Target, a cadherin domain of mouse Cadherin-13: YPDPMMVTKQENISVGSVLLTVNATDPDSLQHQTIRYSIYKDPAGWLSINPINGTVDTTAVLDRESPFVHNSVYTALFLAIDSGNPPATGTGTLLITLEDINDNAPVI

Starting design, a 68-residue minibinder: QSRRKKDDEELEEIIRTNEEILAALEAIAPRAGGSTRKKIRKTIKAQKKAIKKLKKKLKKRKKKRRRN

Folding the sequences together gives this model.
Amino acid sequence: YPDPMMVTKQENISVGSVLLTVNATDPDSLQHQTIRYSIYKDPAGWLSINPINGTVDTTAVLDRESPFVHNSVYTALFLAIDSGNPPATGTGTLLITLEDINDNAPVI
Amino acid sequence: QSRRKKDDEELEEIIRTNEEILAALEAIAPRAGGSTRKKIRKTIKAQKKAIKKLKKKLKKRKKKRRRN
């Protein structure tokens, strides 16, 4: 897929929270095709993707201080596989920006 | 001994995975729109630095092991 899927979330979100739903469209298809999704690279092991609808959720607490987070961005790769003959496989890129919830406004 | 080799193999896999992600970011960056491209480029820069540090760490571990 040419376009990255991007979302911004706070790092304190609960395990099992939905981050986003990815969309894959085959631009060369003349009819609706079934797309199945899978995780390809998830270096920290934080994500799961629904193979039917492309919903990405967390399987662990996200950590902005992880060595896999760069420029406050966690990047993972997923596959989108169509039902063609032969099947076409696309690689999608997820960029998850993690926000620090530290509100540094002084109380006094 | 074998635990040390396993740790090096884990570090090598982390580097390989990060390099694969870097290649994906480099492939999508020129196709992205302006503000998205800028964010991706900044992320690429940070990822390159992280990979360089990891490779340096692995090289240092291999040197220490050879001295023994």

The site combined a strand surface (target K41, V73, T75, L77, T93 and L95) with neighbouring loops (target P4, P43, F68, H70 and N71). Binder helix 1 lay across it from I14 to I28, and helix 2 from T36 to Q47. All structures and binding outcomes here were computed, and none was measured. Each variant was made from the best design so far, called the template.

## Variant 1: K39L and Q47N

The binder carrying K39L and Q47N outperformed the starting design in predicted binding. Position 39 traded a hydrogen bond to target T97 for hydrophobic packing on V73, while N47 stayed against target H70. Binder N18 also gained a hydrogen bond to the target's P67 backbone. Leucine plausibly suited the valine beside it, but neither substitution was tested alone. Both entered the template.

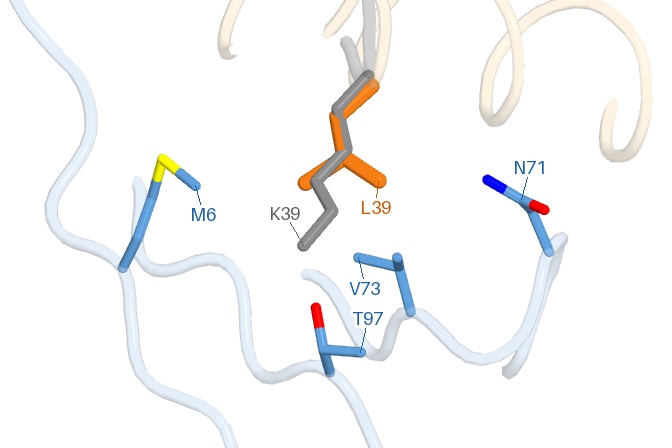
K39L near target M6, N71, V73 and T97, with the old side chain gray, the new one orange and target residues blue. Each close-up shows one of several predicted models, with close polar atoms joined by dashes; the text follows the consensus of the predictions, so the two can differ.

## Variant 2: N18L and T43I

N18L with T43I left an about equally good binder in the prediction. L18 gave up hydrogen bonds to target P67 and H70 and rested on P43 and F68. I43 kept target V73 but lost H70 and a hydrogen bond to N71. New nonpolar packing may have offset the lost bonds. The template stayed unchanged.

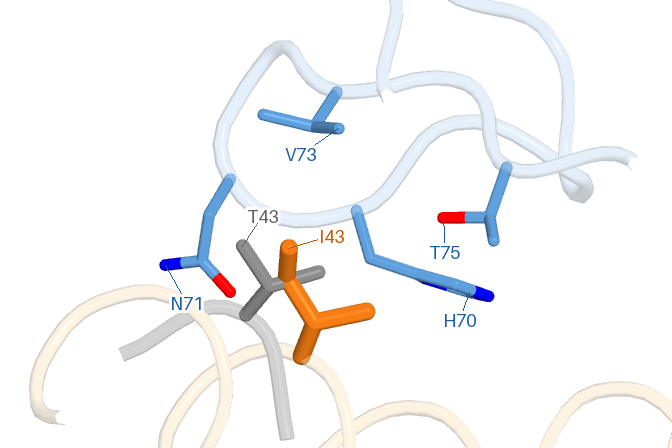
T43I beside target H70, N71, V73 and T75.

## Variant 3: I21E and A50V

With I21E and A50V, the modelled grip was looser than the template's. E21 hydrogen-bonded to target H70 and T75 but left P43, while V50 leaned more fully on target H70. Partly burying a charge probably cost more than the new bonds repaid, though V50 could have contributed.

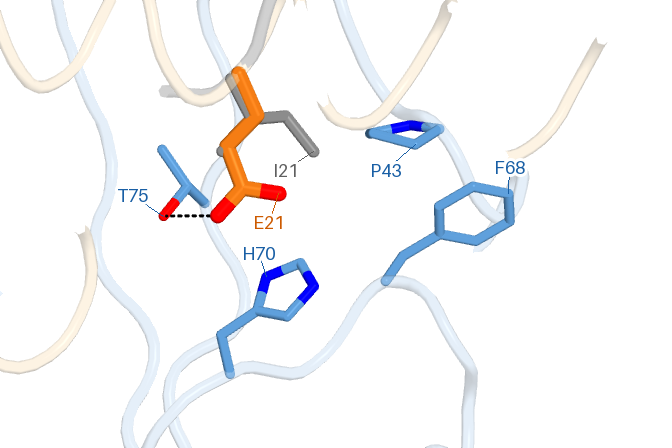
I21E among target P43, F68, H70 and T75.

## Variant 4: A46S

A46S had little effect on predicted affinity and was not kept. Serine preserved the packing on target H70 and N71 and added a hydrogen bond to the N71 backbone. Such a bond often just replaces one to water, which could explain the tie.

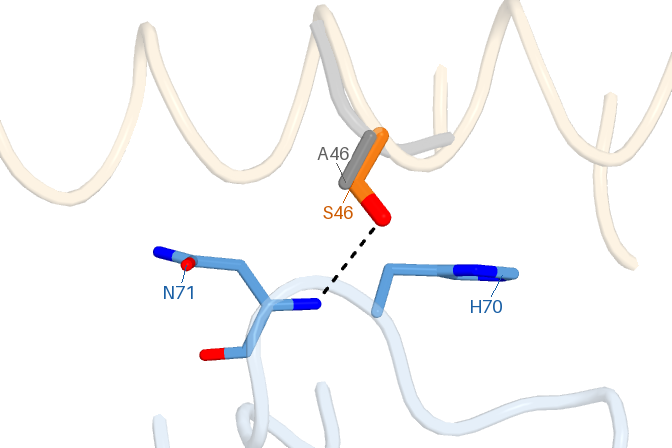
A46S next to target H70 and N71.

## Variant 5: L25W and A46N

For predicted binding, L25W with A46N was very harmful. L25 had rested on target T75, and A46 on target H70 and N71. The variant could not be placed reliably, so crowding by the larger side chains was only a guess at the cause.

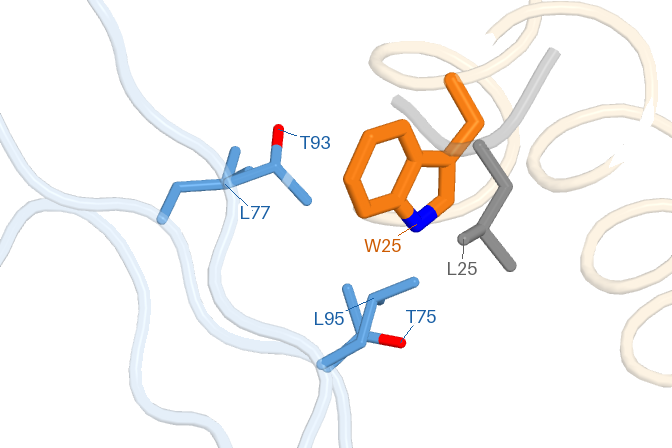
L25W with target T75, L77, T93 and L95.

## Variant 6: T17I and N47D

The binder with T17I and N47D roughly matched the template in computed binding. I17 covered target P43 and F68 as threonine had, and D47 remained on target H70. The new chemistry found no new partners, and neither substitution was kept.

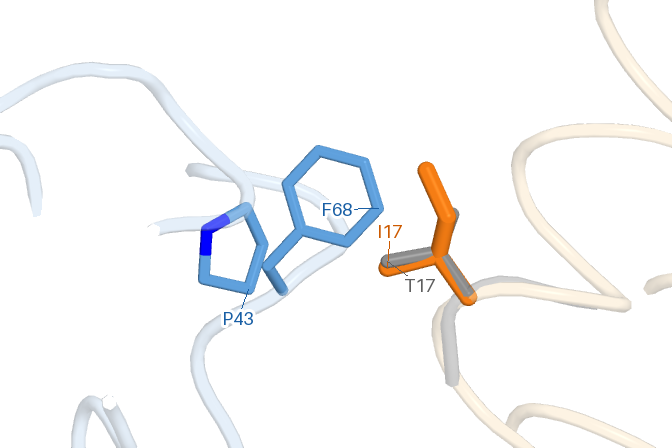
T17I beside target P43 and F68.

## Variant 7: K42R

K42R left predicted binding about as strong as before and was not adopted. Lysine had lain against target N71, whereas arginine only grazed it, suggesting that this contact mattered little.

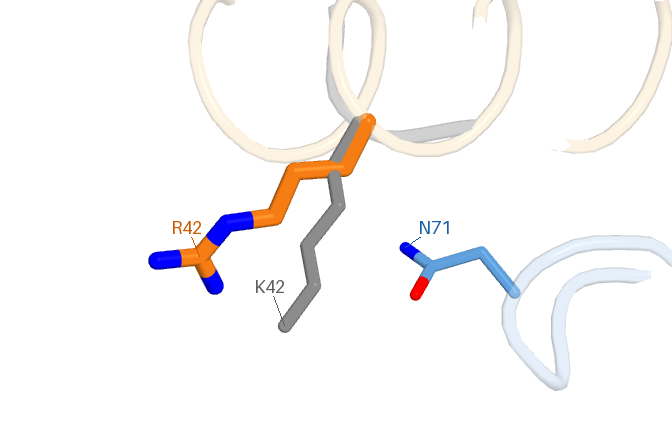
K42R near target N71.

## Variant 8: A24W

The A24W variant's predicted grip was tighter than before. Alanine had reached only target L77. Tryptophan kept that contact, extended to target T91 and hydrogen-bonded to T93. Its broad ring and NH donor apparently suited a strand surface mixing leucine with threonines. A24W joined the template.

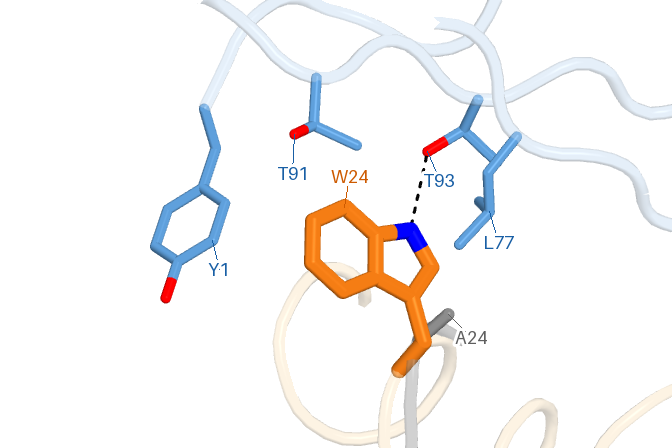
A24W with target Y1, L77, T91 and T93.

## Variant 9: I14E and L39R

I14E and L39R together compromised predicted affinity. E14 still lay on target P67 and F68, and R39 kept target V73 while adding M6 and a hydrogen bond to T97. The contacts alone did not explain the loss, but both substitutions put charge against nonpolar side chains, which was probably unfavorable.

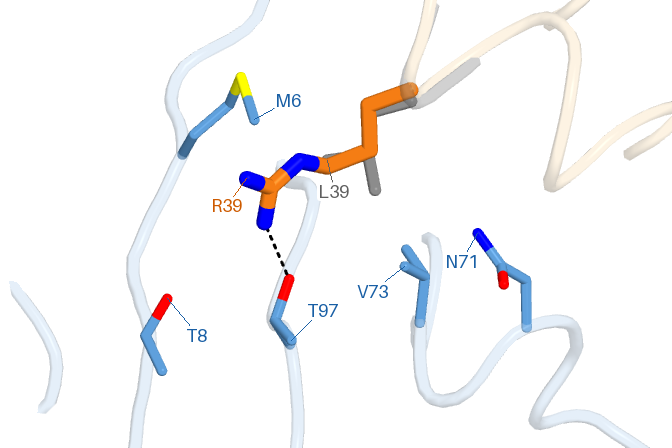
L39R among target M6, T8, N71, V73 and T97.

## Variant 10: I14F and I21D

For modelled binding, I14F with I21D was severely damaging, and no dependable pose emerged. I14 had covered target P67 and F68, and I21 target P43 and T75. An acid at 21 was again a suspect, although the bulkier F14 could not be cleared.

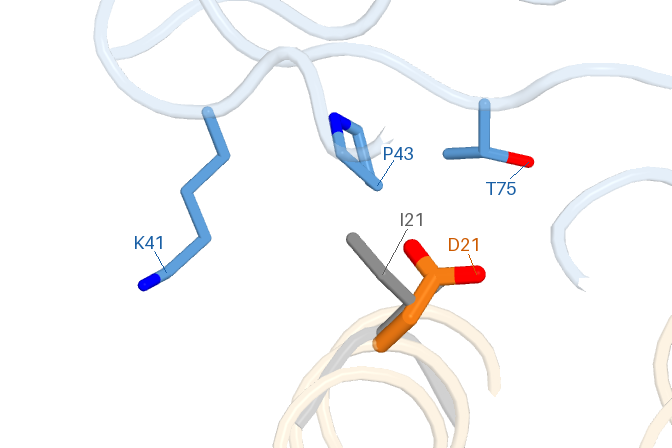
I21D near target K41, P43 and T75, with the variant laid onto the earlier design's pose.

## Variant 11: I21A and L25A

The binder carrying I21A and L25A fell far below the template in predicted binding. Both original side chains had touched target T75. The binder now took a different pose, with A21 on target P51 and A25 just brushing target I81. The larger pair had probably helped seat helix 1.

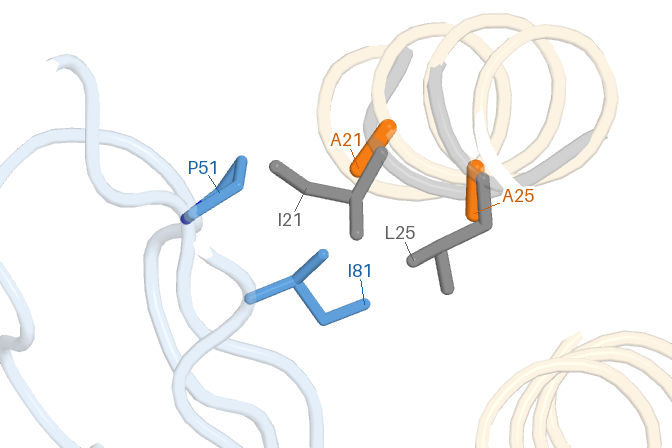
I21A and L25A near target P51 and I81, with the old binder laid onto the new pose.

## Variant 12: I28K

I28K made for a weaker predicted binder. Lysine still touched target T93, but binder W24 lost its T91 contact and T93 hydrogen bond, meeting target K41 and P43 instead. Binder E20 also lost its salt bridge to target K41. Isoleucine may therefore have helped hold the tryptophan, one helical turn away, in place.

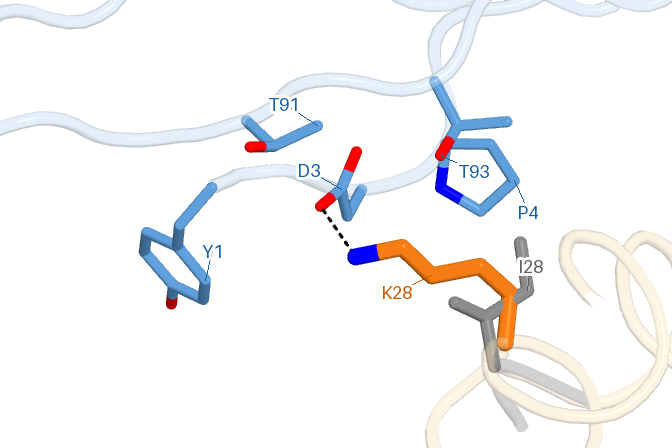
I28K among target Y1, D3, P4, T91 and T93.

## Variant 13: K5E and I40L

With K5E and I40L, the computed grip tightened. Position 5 had no lasting target contact before or after, and L40 sat on target L95 as isoleucine had. Elsewhere, binder N18 gained target F68 and binder I21 gained target K41. A subtle reseating or altered charge balance might have helped, but the contacts did not settle the cause. Both substitutions entered the template.

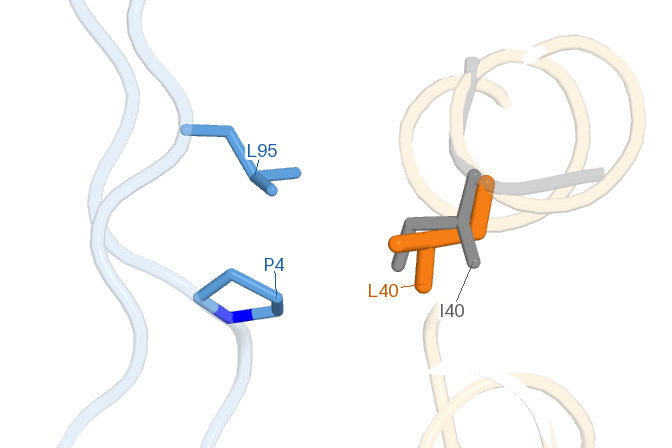
I40L beside target P4 and L95.

## Variant 14: E20D

E20D spared predicted affinity but was not carried forward. The shorter acid hardly reached target K41 and lost the salt bridge, so that ion pair appeared dispensable.

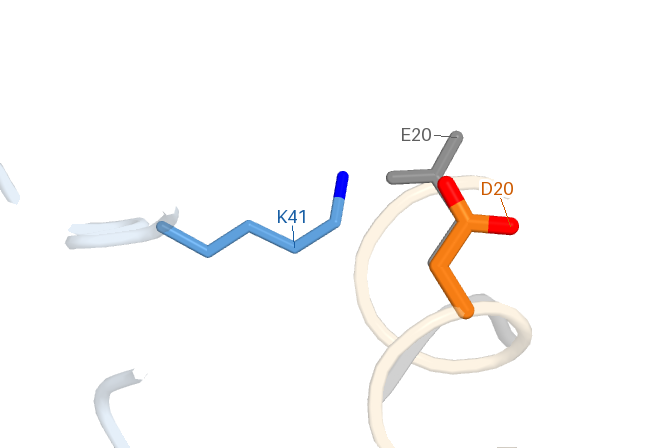
E20D near target K41.

## Variant 15: N18Y and A27V

For predicted binding, N18Y with A27V was strongly detrimental. Y18 touched target P43, F68 and H70 and kept the H70 hydrogen bond, but its backbone partner switched from P67 to F68. Binder I14 and T17 lost contacts with that loop, and position 27 lost its faint touch on target Y1. The ring may have displaced its neighbours, though V27 could have shared the blame.

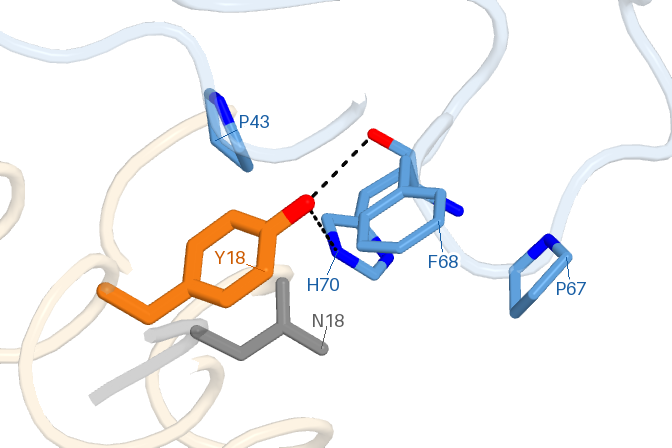
N18Y among target P43, P67, F68 and H70.

## Variant 16: I21S and W24M

The binder with I21S and W24M underperformed the template in modelled binding. Serine scarcely reached target P43, where isoleucine had spanned K41, P43 and T75. Methionine kept target L77 but lost T91 and the T93 hydrogen bond. Either loss of coverage could have been responsible.

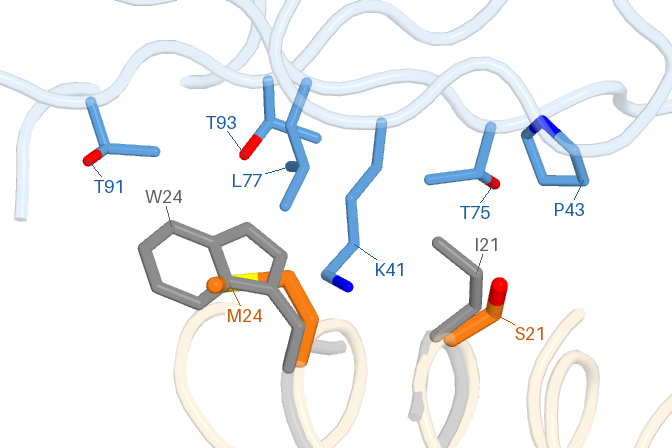
W24M and I21S with target K41, P43, T75, L77, T91 and T93.

## Variant 17: N18W and N47Y

N18W and N47Y left the binder weaker in the prediction. W18 lay on target P67, F68 and H70 without asparagine's hydrogen bonds, and Y47 reached target T75 as well as H70. As with Y18, binder I14 and T17 lost loop contacts, and here W24 also lost its bond to target T93. The added bulk probably disturbed the fit.

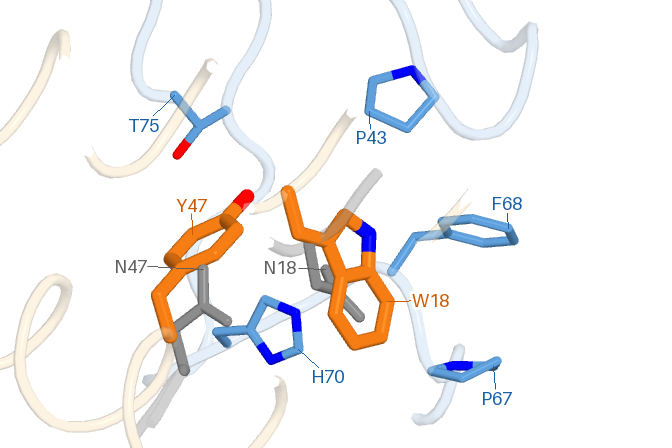
N18W and N47Y with target P43, P67, F68, H70 and T75.

## The final design and what the target favored

The best design was variant 13, carrying K5E, A24W, K39L, I40L and Q47N. Its predicted binding was far better than the starting design's, and its interface was modelled with confidence.

Final sequence: QSRREKDDEELEEIIRTNEEILAWLEAIAPRAGGSTRKLLRKTIKANKKAIKKLKKKLKKRKKKRRRN

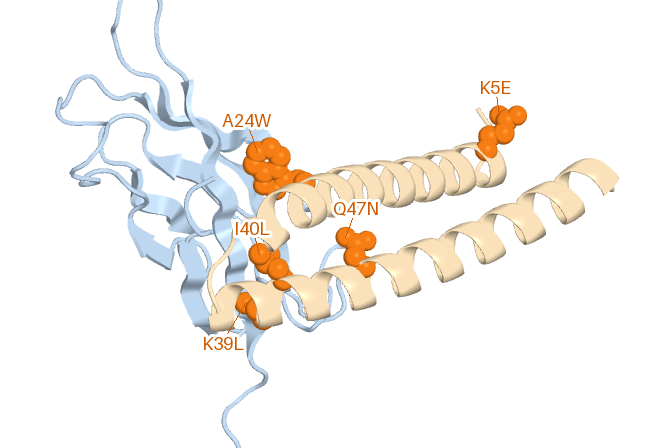
The final complex, with the target pale blue, the binder pale orange and side chains that differ from the start as orange spheres.

The predictions favored a largely hydrophobic face on helix 1: I14 on target P67 and F68, I21 on target P43 and T75, W24 across target L77, T91 and T93, and I28 beside it. Tryptophan at 24 was the only gain traced to a single substitution. At binder position 18, asparagine bonded to the target loop, and a variant with the similarly sized leucine was tolerated. On helix 2, the favored design set leucines 39 and 40 against target V73 and L95, with compact T43, A46 and N47 around target H70.

The predictions argued against lysine at binder position 28 and, on evidence from paired substitutions only, against acidic or small residues at 21, charge at 14 and 39, large aromatics at 18 and big size changes at 25. Extra hydrogen bonds did not reliably help, and preserving nonpolar packing without crowding the target's P67 to H70 loop appeared to matter more.